Client: This site on an Imm6 family immunity protein from Listeria mixes greasy helical surfaces with acidic side chains. How can a 65-residue minibinder satisfy both?

The target is: MFNKWETLSCTSKIVYLLSLCDKILPYLKEDANYKFVEEAMDRCWQWIIEKNIDADDLYFYLENLEDTGILTLMQFTNDERKLALWICTANALLFTLYNAYKFQEEVYLPETVEQLNEREMFNEFMDNFSKIYSEPDEMEEILYRNLKDGKLNEMSRHKISKLLNKLT

The starting binder is: MIEEIALKKLEEKYEEYKEIAEEAVAEGEIDPEDYEAAKSLPPGEFILILRDSPPGAERIRRLRR

The predicted pose of the binder on its target:
Amino acid sequence: MFNKWETLSCTSKIVYLLSLCDKILPYLKEDANYKFVEEAMDRCWQWIIEKNIDADDLYFYLENLEDTGILTLMQFTNDERKLALWICTANALLFTLYNAYKFQEEVYLPETVEQLNEREMFNEFMDNFSKIYSEPDEMEEILYRNLKDGKLNEMSRHKISKLLNKLT
Amino acid sequence: MIEEIALKKLEEKYEEYKEIAEEAVAEGEIDPEDYEAAKSLPPGEFILILRDSPPGAERIRRLRR
Repeated sequence: MFNKWETLSCTSKIVYLLSLCDKILPYLKEDANYKFVEEAMDRCWQWIIEKNIDADDLYFYLENLEDTGILTLMQFTNDERKLALWICTANALLFTLYNAYKFQEEVYLPETVEQLNEREMFNEFMDNFSKIYSEPDEMEEILYRNLKDGKLNEMSRHKISKLLNKLT
Repeated sequence: MIEEIALKKLEEKYEEYKEIAEEAVAEGEIDPEDYEAAKSLPPGEFILILRDSPPGAERIRRLRR
């Protein structure tokens, strides 16, 4: 599926990952860190739509001086599904961050952002997504078909979420 | 990719937190028996406990200024 995803526009690539995160995030609704990660995903969506969030403010959700970022959360759990969900949200956030820094024309990227490899990031994302939702192929195909033309006006966050939720 | 990056950062943070904890033990802010018990935990759990403890949190703030 990487070969299809990589052909999408930058915006569509991000929407693809964020939409899949929206599908699986509710599995952690009772976790103490749910609201932080939900906020991170909400602000990634805000950035892609409005481009009005400083990339450094998004980076805070990945890692920060208080050691509360998603990279740190990944180290707190023995639960394989919870870890898989953190990995998915961290990769989606990382890809959004790369594009946010590039949008701002930043010369220096944080080391973690600079290390981004799209193939490795996408494969890691989907490998972990599959630990949470066992049959992602139809969901991925629906996302690809609806995003390949780069038209988002009919595929808002809410509409995409409804479309994916029909696939139990 | 991100999992490997996170592990590398954990290793760096674990060493930092051990140094902080040893200083707190030396100053009597952390019980040596509690520190030895914490050292037997996985690195992530060690960091979480120390980060959320009052002596650990205070020393981290001083270090990070």

Consultant: It has to cover nonpolar side chains while giving nearby carboxylates water or polar partners. All structures and binding outcomes here are computed predictions, with no affinity measurements behind them. Each design is compared with the baseline, the best so far.

Client: What happens with binder Ile2 to Gly and Leu10 to Thr?

Consultant: Binding is predicted to weaken sharply, with no reliable pose. Ile2 nestles against target Leu71, Ala90, Asn91 and Leu94, and Leu10 against Gln75. Glycine probably leaves that patch uncovered, though either change could contribute.

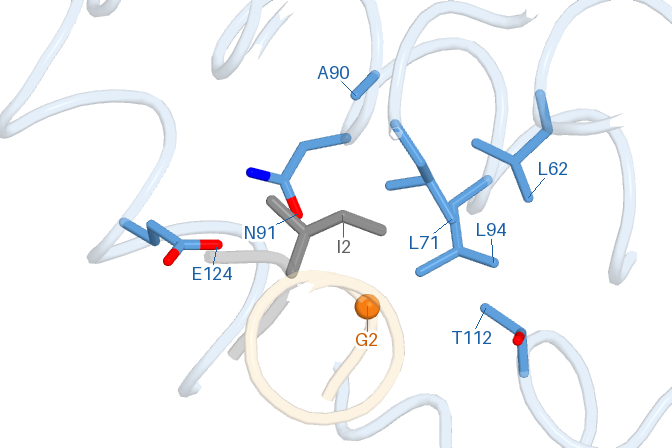
Ile2 to Gly overlaid on the earlier pose near target Leu71, Ala90 and Leu94, with the old side chain gray, the new orange and target residues blue. In every panel, a dashed line is a polar contact in that particular model; the discussion ignores those that don't recur across predictions.

Client: And Glu3 to Phe with Lys13 to Arg?

Consultant: Predicted binding is essentially unchanged, so the baseline stays. Phe3 adds target Leu83 to its Ile87 contact, and Arg13 keeps the salt bridge to target Asp67. Small packing losses elsewhere may offset the gain.

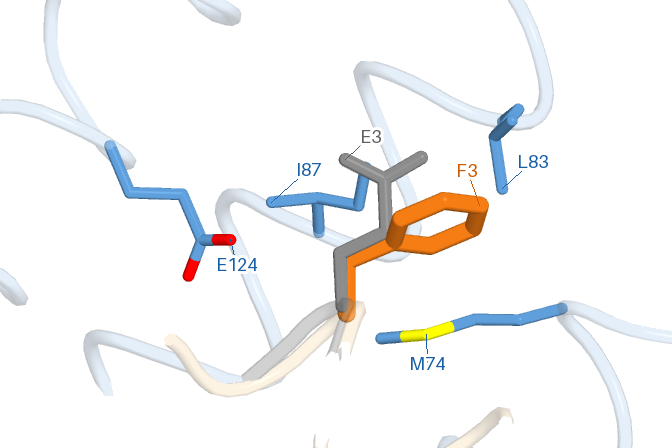
Glu3 to Phe near target Leu83, Ile87 and Glu124.

Client: Lys9 to Ala with Tyr17 to Gln?

Consultant: These are predicted to weaken binding greatly, leaving the pose uncertain. Lys9 normally pairs with target Glu63 and lies against Leu71, while Tyr17 hydrogen-bonds to target Asp67. Alanine offers no charge and glutamine no ring, so two anchors may fail together.

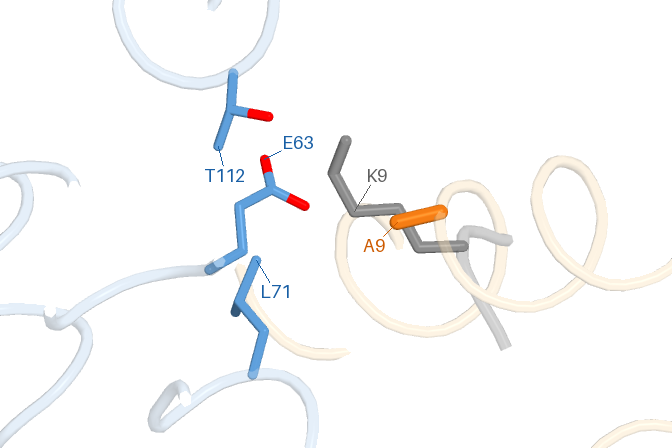
Lys9 to Ala near target Glu63, Leu71 and Thr112.

Client: Met1 to Ser with Glu45 to Gln?

Consultant: This pair is predicted to strengthen binding and becomes the baseline. Ser1 gives up methionine's broad packing but hydrogen-bonds to target Glu120 and Glu124. Gln45 reaches the backbone of target Phe76, where Glu45 had no lasting contact. Both plausibly suit an acidic target.

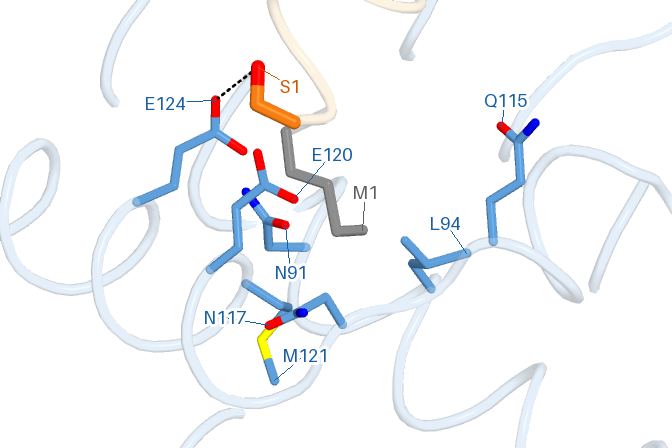
Met1 to Ser near target Leu94, Glu120 and Glu124.

Client: Glu3 to Met with Ala6 to Gln?

Consultant: Modelled binding holds level, and neither is kept. Met3 retains the contact with target Ile87 while removing a negative charge near Glu124. Gln6 still touches target Met74 and adds a backbone hydrogen bond to Gln75, without evident benefit.

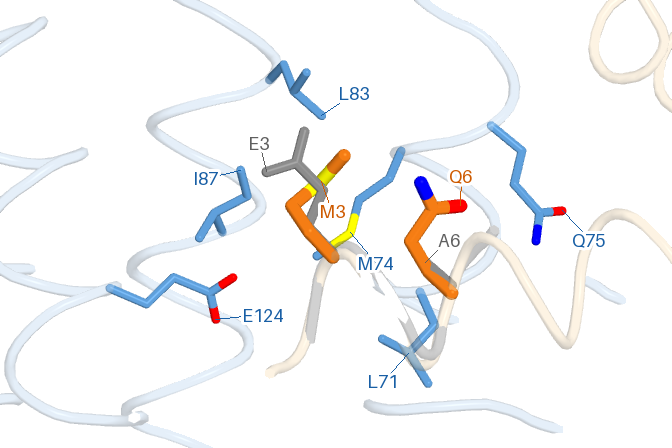
Glu3 to Met and Ala6 to Gln near target Met74, Gln75 and Ile87.

Client: Glu3 to Asn with Leu48 to Gln?

Consultant: Together they are predicted to strengthen binding, so both carry forward. Asn3 keeps its contacts with target Ile87 and Glu124, and Gln48 rests on target Phe76 as leucine did. Less repulsion from Glu124 might help, but the Phe3 and Met3 designs also removed that charge without improving, so the cause is unclear.

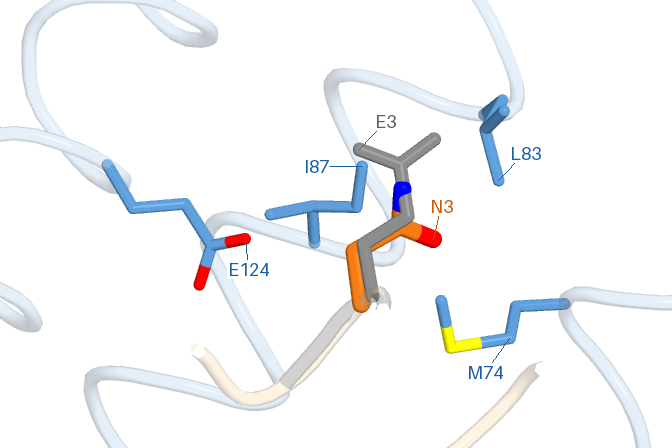
Glu3 to Asn near target Ile87 and Glu124.

Client: Ile2 to Gln with Ile5 to Val?

Consultant: A steep weakening of binding is predicted, and no dependable pose emerges. Glutamine brings a polar amide to the largely nonpolar patch around target Leu71 and Ala90, while valine shortens the side chain that meets target Thr112. Either could loosen the first helix's grip.

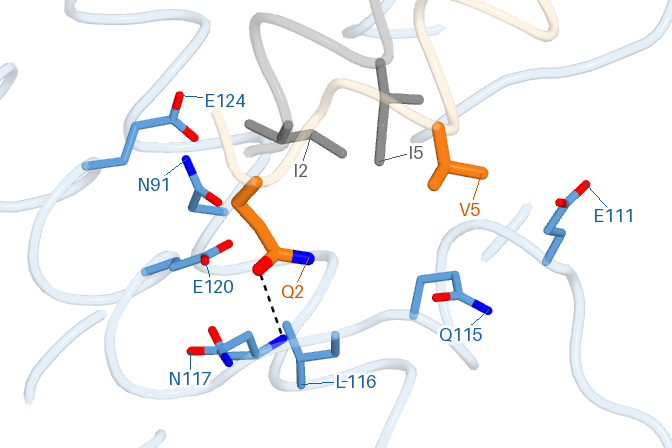
Ile2 to Gln and Ile5 to Val near target Asn91, Gln115 and Glu124.

Client: Ile20 to Ala with Ala24 to Leu?

Consultant: They are predicted to strengthen binding, giving a new baseline. Neither position steadily touches the target, before or after, so contacts do not explain this. Moving bulk along the first helix might improve the binder's own packing.

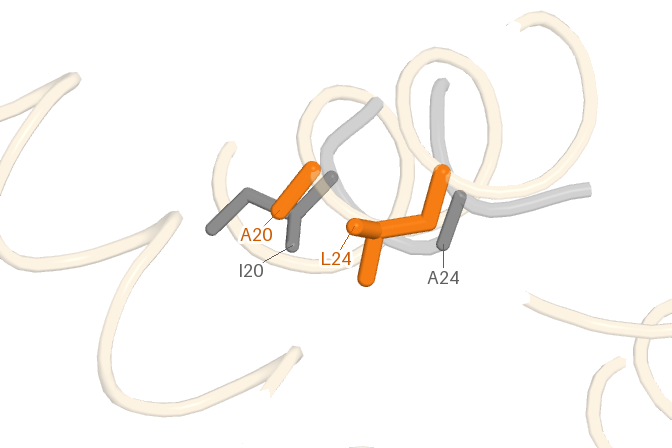
Ile20 to Ala and Ala24 to Leu, with no target residue close enough to draw.

Client: Ser1 to Asn with Lys13 to Ser?

Consultant: That combination is predicted to weaken binding. Asn1 still hydrogen-bonds to target Glu124 but lets go of Glu120. Ser13, short and neutral, only grazes target Asp67 and loses the salt bridge. Both losses probably matter.

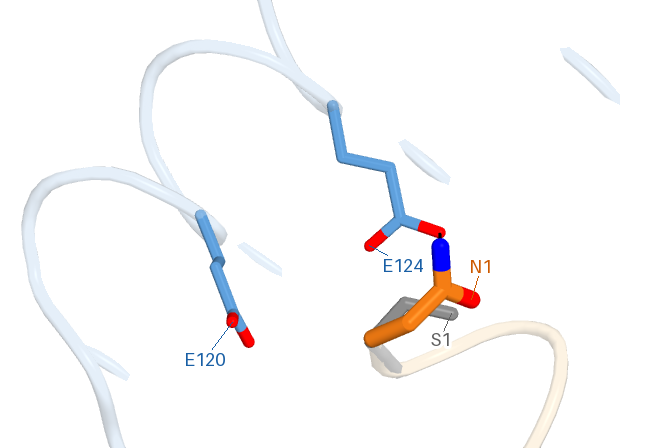
Ser1 to Asn near target Glu120 and Glu124.

Client: Asn3 to Arg with Lys9 to Arg?

Consultant: No real shift in binding is predicted, so the baseline stands. Arg3 repeats asparagine's contacts with target Ile87 and Glu124. Arg9 preserves the salt bridge to target Glu63, trading Leu71 packing for a hydrogen bond to Thr112.

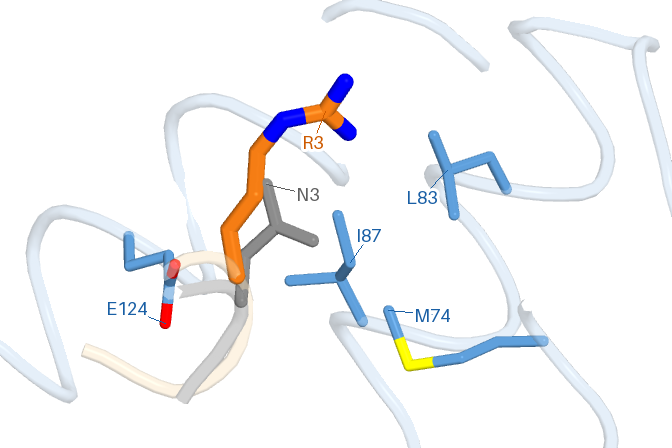
Asn3 to Arg near target Ile87 and Glu124.

Client: Asn3 to Phe with Arg64 to Tyr?

Consultant: Binding is predicted to weaken substantially. Phe3 again reaches target Leu83. In the baseline, Arg64 on the fourth helix pairs with target Asp67 and hydrogen-bonds to the Leu65 backbone, whereas Tyr64 merely leans on Leu65. Since Phe3 was tolerated earlier, losing arginine is the likelier cause.

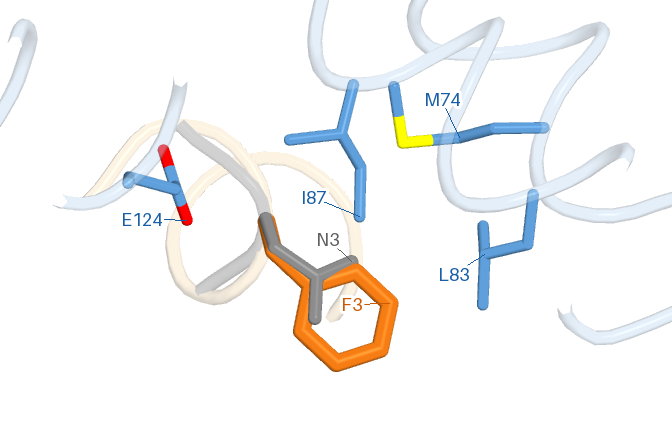
Asn3 to Phe near target Leu83 and Ile87.

Client: Gln48 to Val with Arg64 to Ala?

Consultant: These are predicted to weaken binding markedly. Val48 still meets target Phe76, but Ala64 loses hold of the target. Binder Arg65 takes over the bond to the target's Leu65 backbone without restoring the Asp67 salt bridge, which may explain part of the drop.

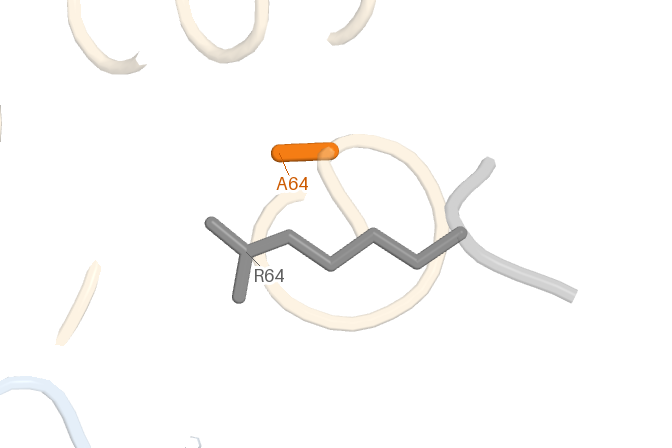
Arg64 to Ala, with the old binder overlaid on the new pose and no target residue near enough to draw.

Client: Ile2 to Leu with Lys9 to Arg?

Consultant: Predicted binding stays about the same, as does the baseline. Leu2 covers the same target patch plus Leu94, and Arg9 pairs with target Glu63 and Glu111. Preserving hydrophobic bulk and positive charge seems sufficient here.

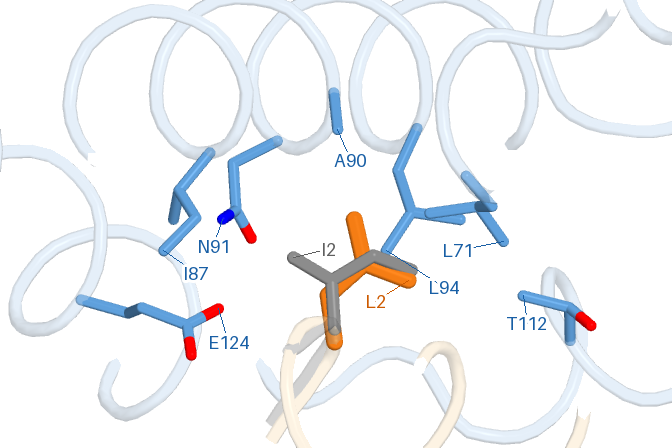
Ile2 to Leu near target Leu71, Ala90, Asn91 and Leu94.

Client: Leu10 to His with Tyr17 to Phe?

Consultant: The pair is predicted to weaken binding considerably. His10 still touches target Gln75, but Phe17 lacks the hydroxyl that bonded to target Asp67 and makes no stable contact. That suggests the hydroxyl matters, although histidine may share the blame.

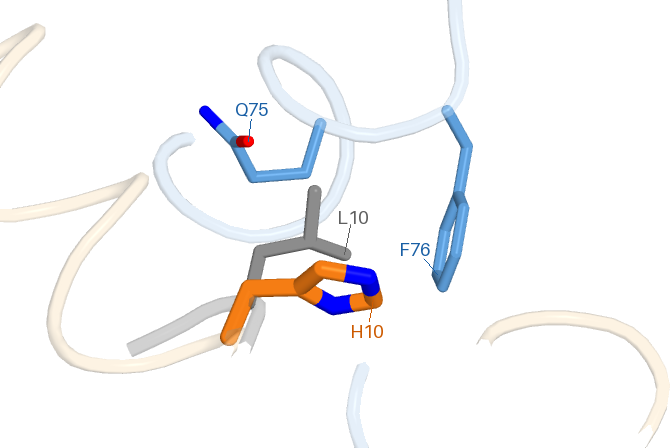
Leu10 to His near target Gln75 and Phe76.

Client: Ala6 to Val with Gln48 to Val?

Consultant: Much weaker binding is predicted. Val6 adds target Gln75 to its Leu71 and Met74 contacts, and Val48 stays on Phe76, while binder Asn3 leaves target Ile87. Contacts explain little, but valine's branching generally suits helices poorly, and both positions are helical.

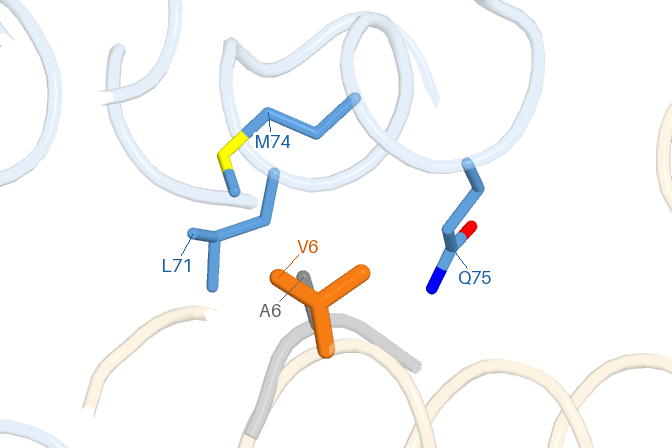
Ala6 to Val near target Leu71, Met74 and Gln75.

Client: Gly44 to Ile with Arg51 to Leu?

Consultant: This design is predicted to weaken binding severely. Ile44 presses against target Gln75 and Phe76, which glycine only brushed. Leu51 loses arginine's hydrogen bond to the target's Asp67 backbone and its Phe76 contact. The added packing may not compensate, or may itself crowd the site.

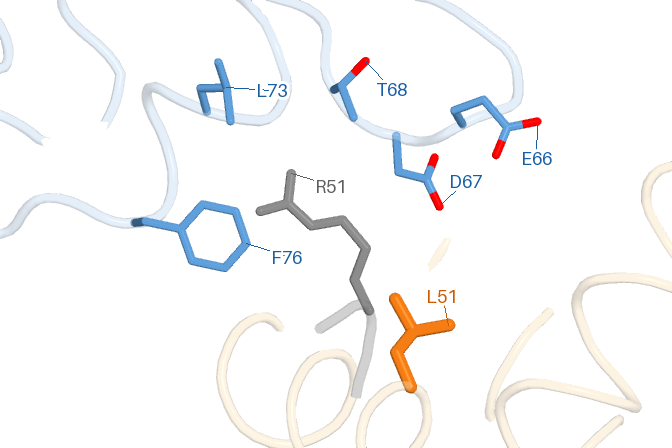
Arg51 to Leu near target Asp67 and Phe76.

Client: Ile5 to His with Arg51 to Tyr?

Consultant: Binding is predicted to weaken a great deal. His5 and Tyr51 hydrogen-bond to target Thr112 and Asp67, respectively, but position 51 loses Phe76, and binder Lys9 and Lys13 lose packing. Arginine's reach and charge may be hard to replace beside this acidic loop.

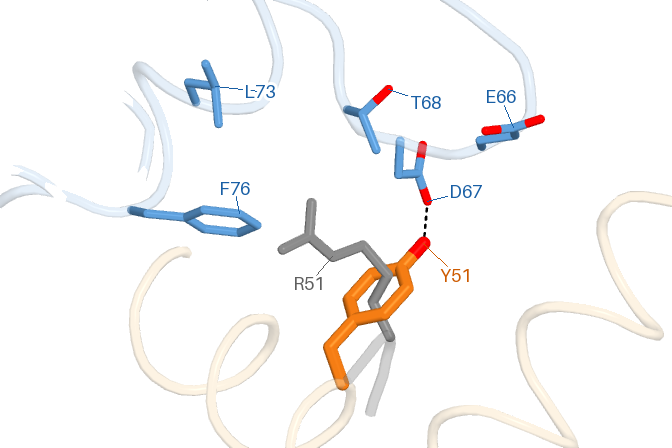
Arg51 to Tyr near target Asp67 and Phe76.

Client: Leu10 to Tyr with Arg64 to Asn?

Consultant: They are predicted to weaken binding strongly. Tyr10 remains against target Gln75, and Asn64 hydrogen-bonds to target Leu65 and Asp67 but cannot form a salt bridge. Every Arg64 replacement so far fares badly, suggesting that charge counts, though each has a companion change.

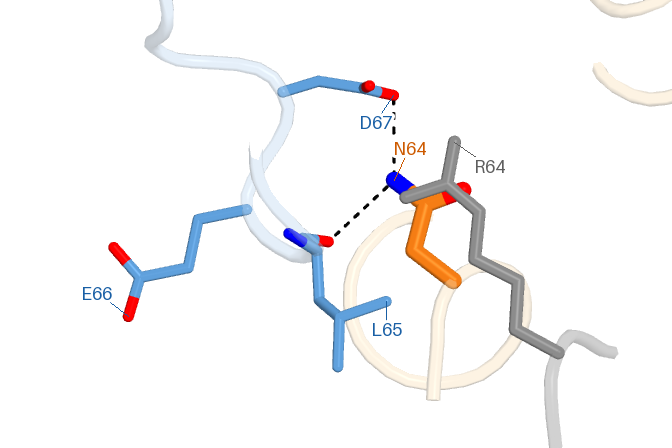
Arg64 to Asn near target Leu65 and Asp67.

Client: Ser1 to Tyr with Ile5 to Ser?

Consultant: The pair is predicted to weaken binding by a wide margin. Tyr1 spreads across target Leu94, Asn117 and Met121 but loses the hydrogen bond to Glu120, and Ser5 no longer holds target Thr112. Broad coverage apparently cannot offset those losses.

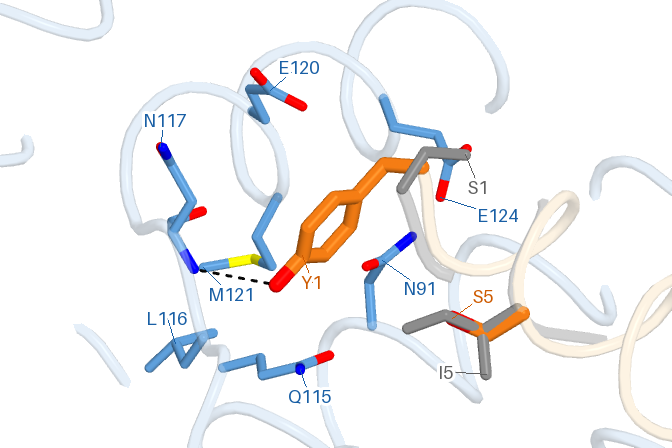
Ser1 to Tyr and Ile5 to Ser near target Asn117, Glu120, Met121 and Glu124.

Client: Which design is best overall?

Consultant: The one combining Met1 to Ser, Glu3 to Asn, Ile20 to Ala, Ala24 to Leu, Glu45 to Gln and Leu48 to Gln. It is predicted to bind far more strongly than the start, with a confidently modelled interface.

Its sequence is: SINEIALKKLEEKYEEYKEAAEELVAEGEIDPEDYEAAKSLPPGQFIQILRDSPPGAERIRRLRR

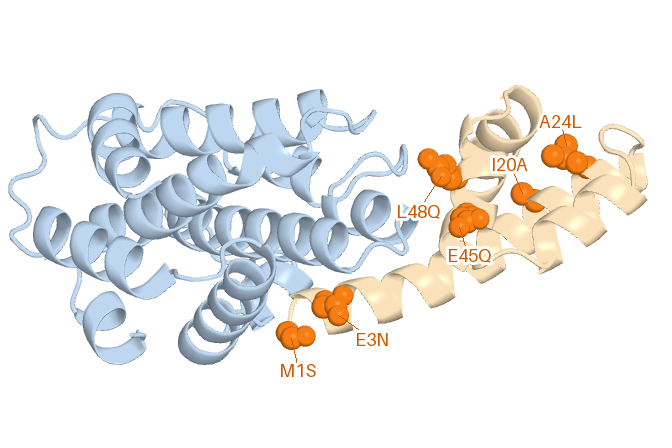
The final complex, with the target pale blue, the binder pale orange and changed side chains as orange spheres.

Client: So what does this target want?

Consultant: Paired changes leave individual roles inferred, but the predictions favor isoleucine or leucine at binder position 2 against target Leu71 and Ala90, with Ile5, Ala6 and Leu10 packing further along the helix. Small, polar Ser1 suits target Glu120 and Glu124, while position 3 tolerates variety. Target Glu63 calls for lysine or arginine at position 9. Target Asp67 gathers a positive side chain at position 13, Tyr17's hydroxyl, Arg51 and Arg64, while target Phe76 accepts Gln48.

The predictions argue against shrinking positions 2 and 5 or making them polar, placing valine at 48, and stripping the acidic residues of their charged or hydrogen-bonding partners, even in exchange for more packing.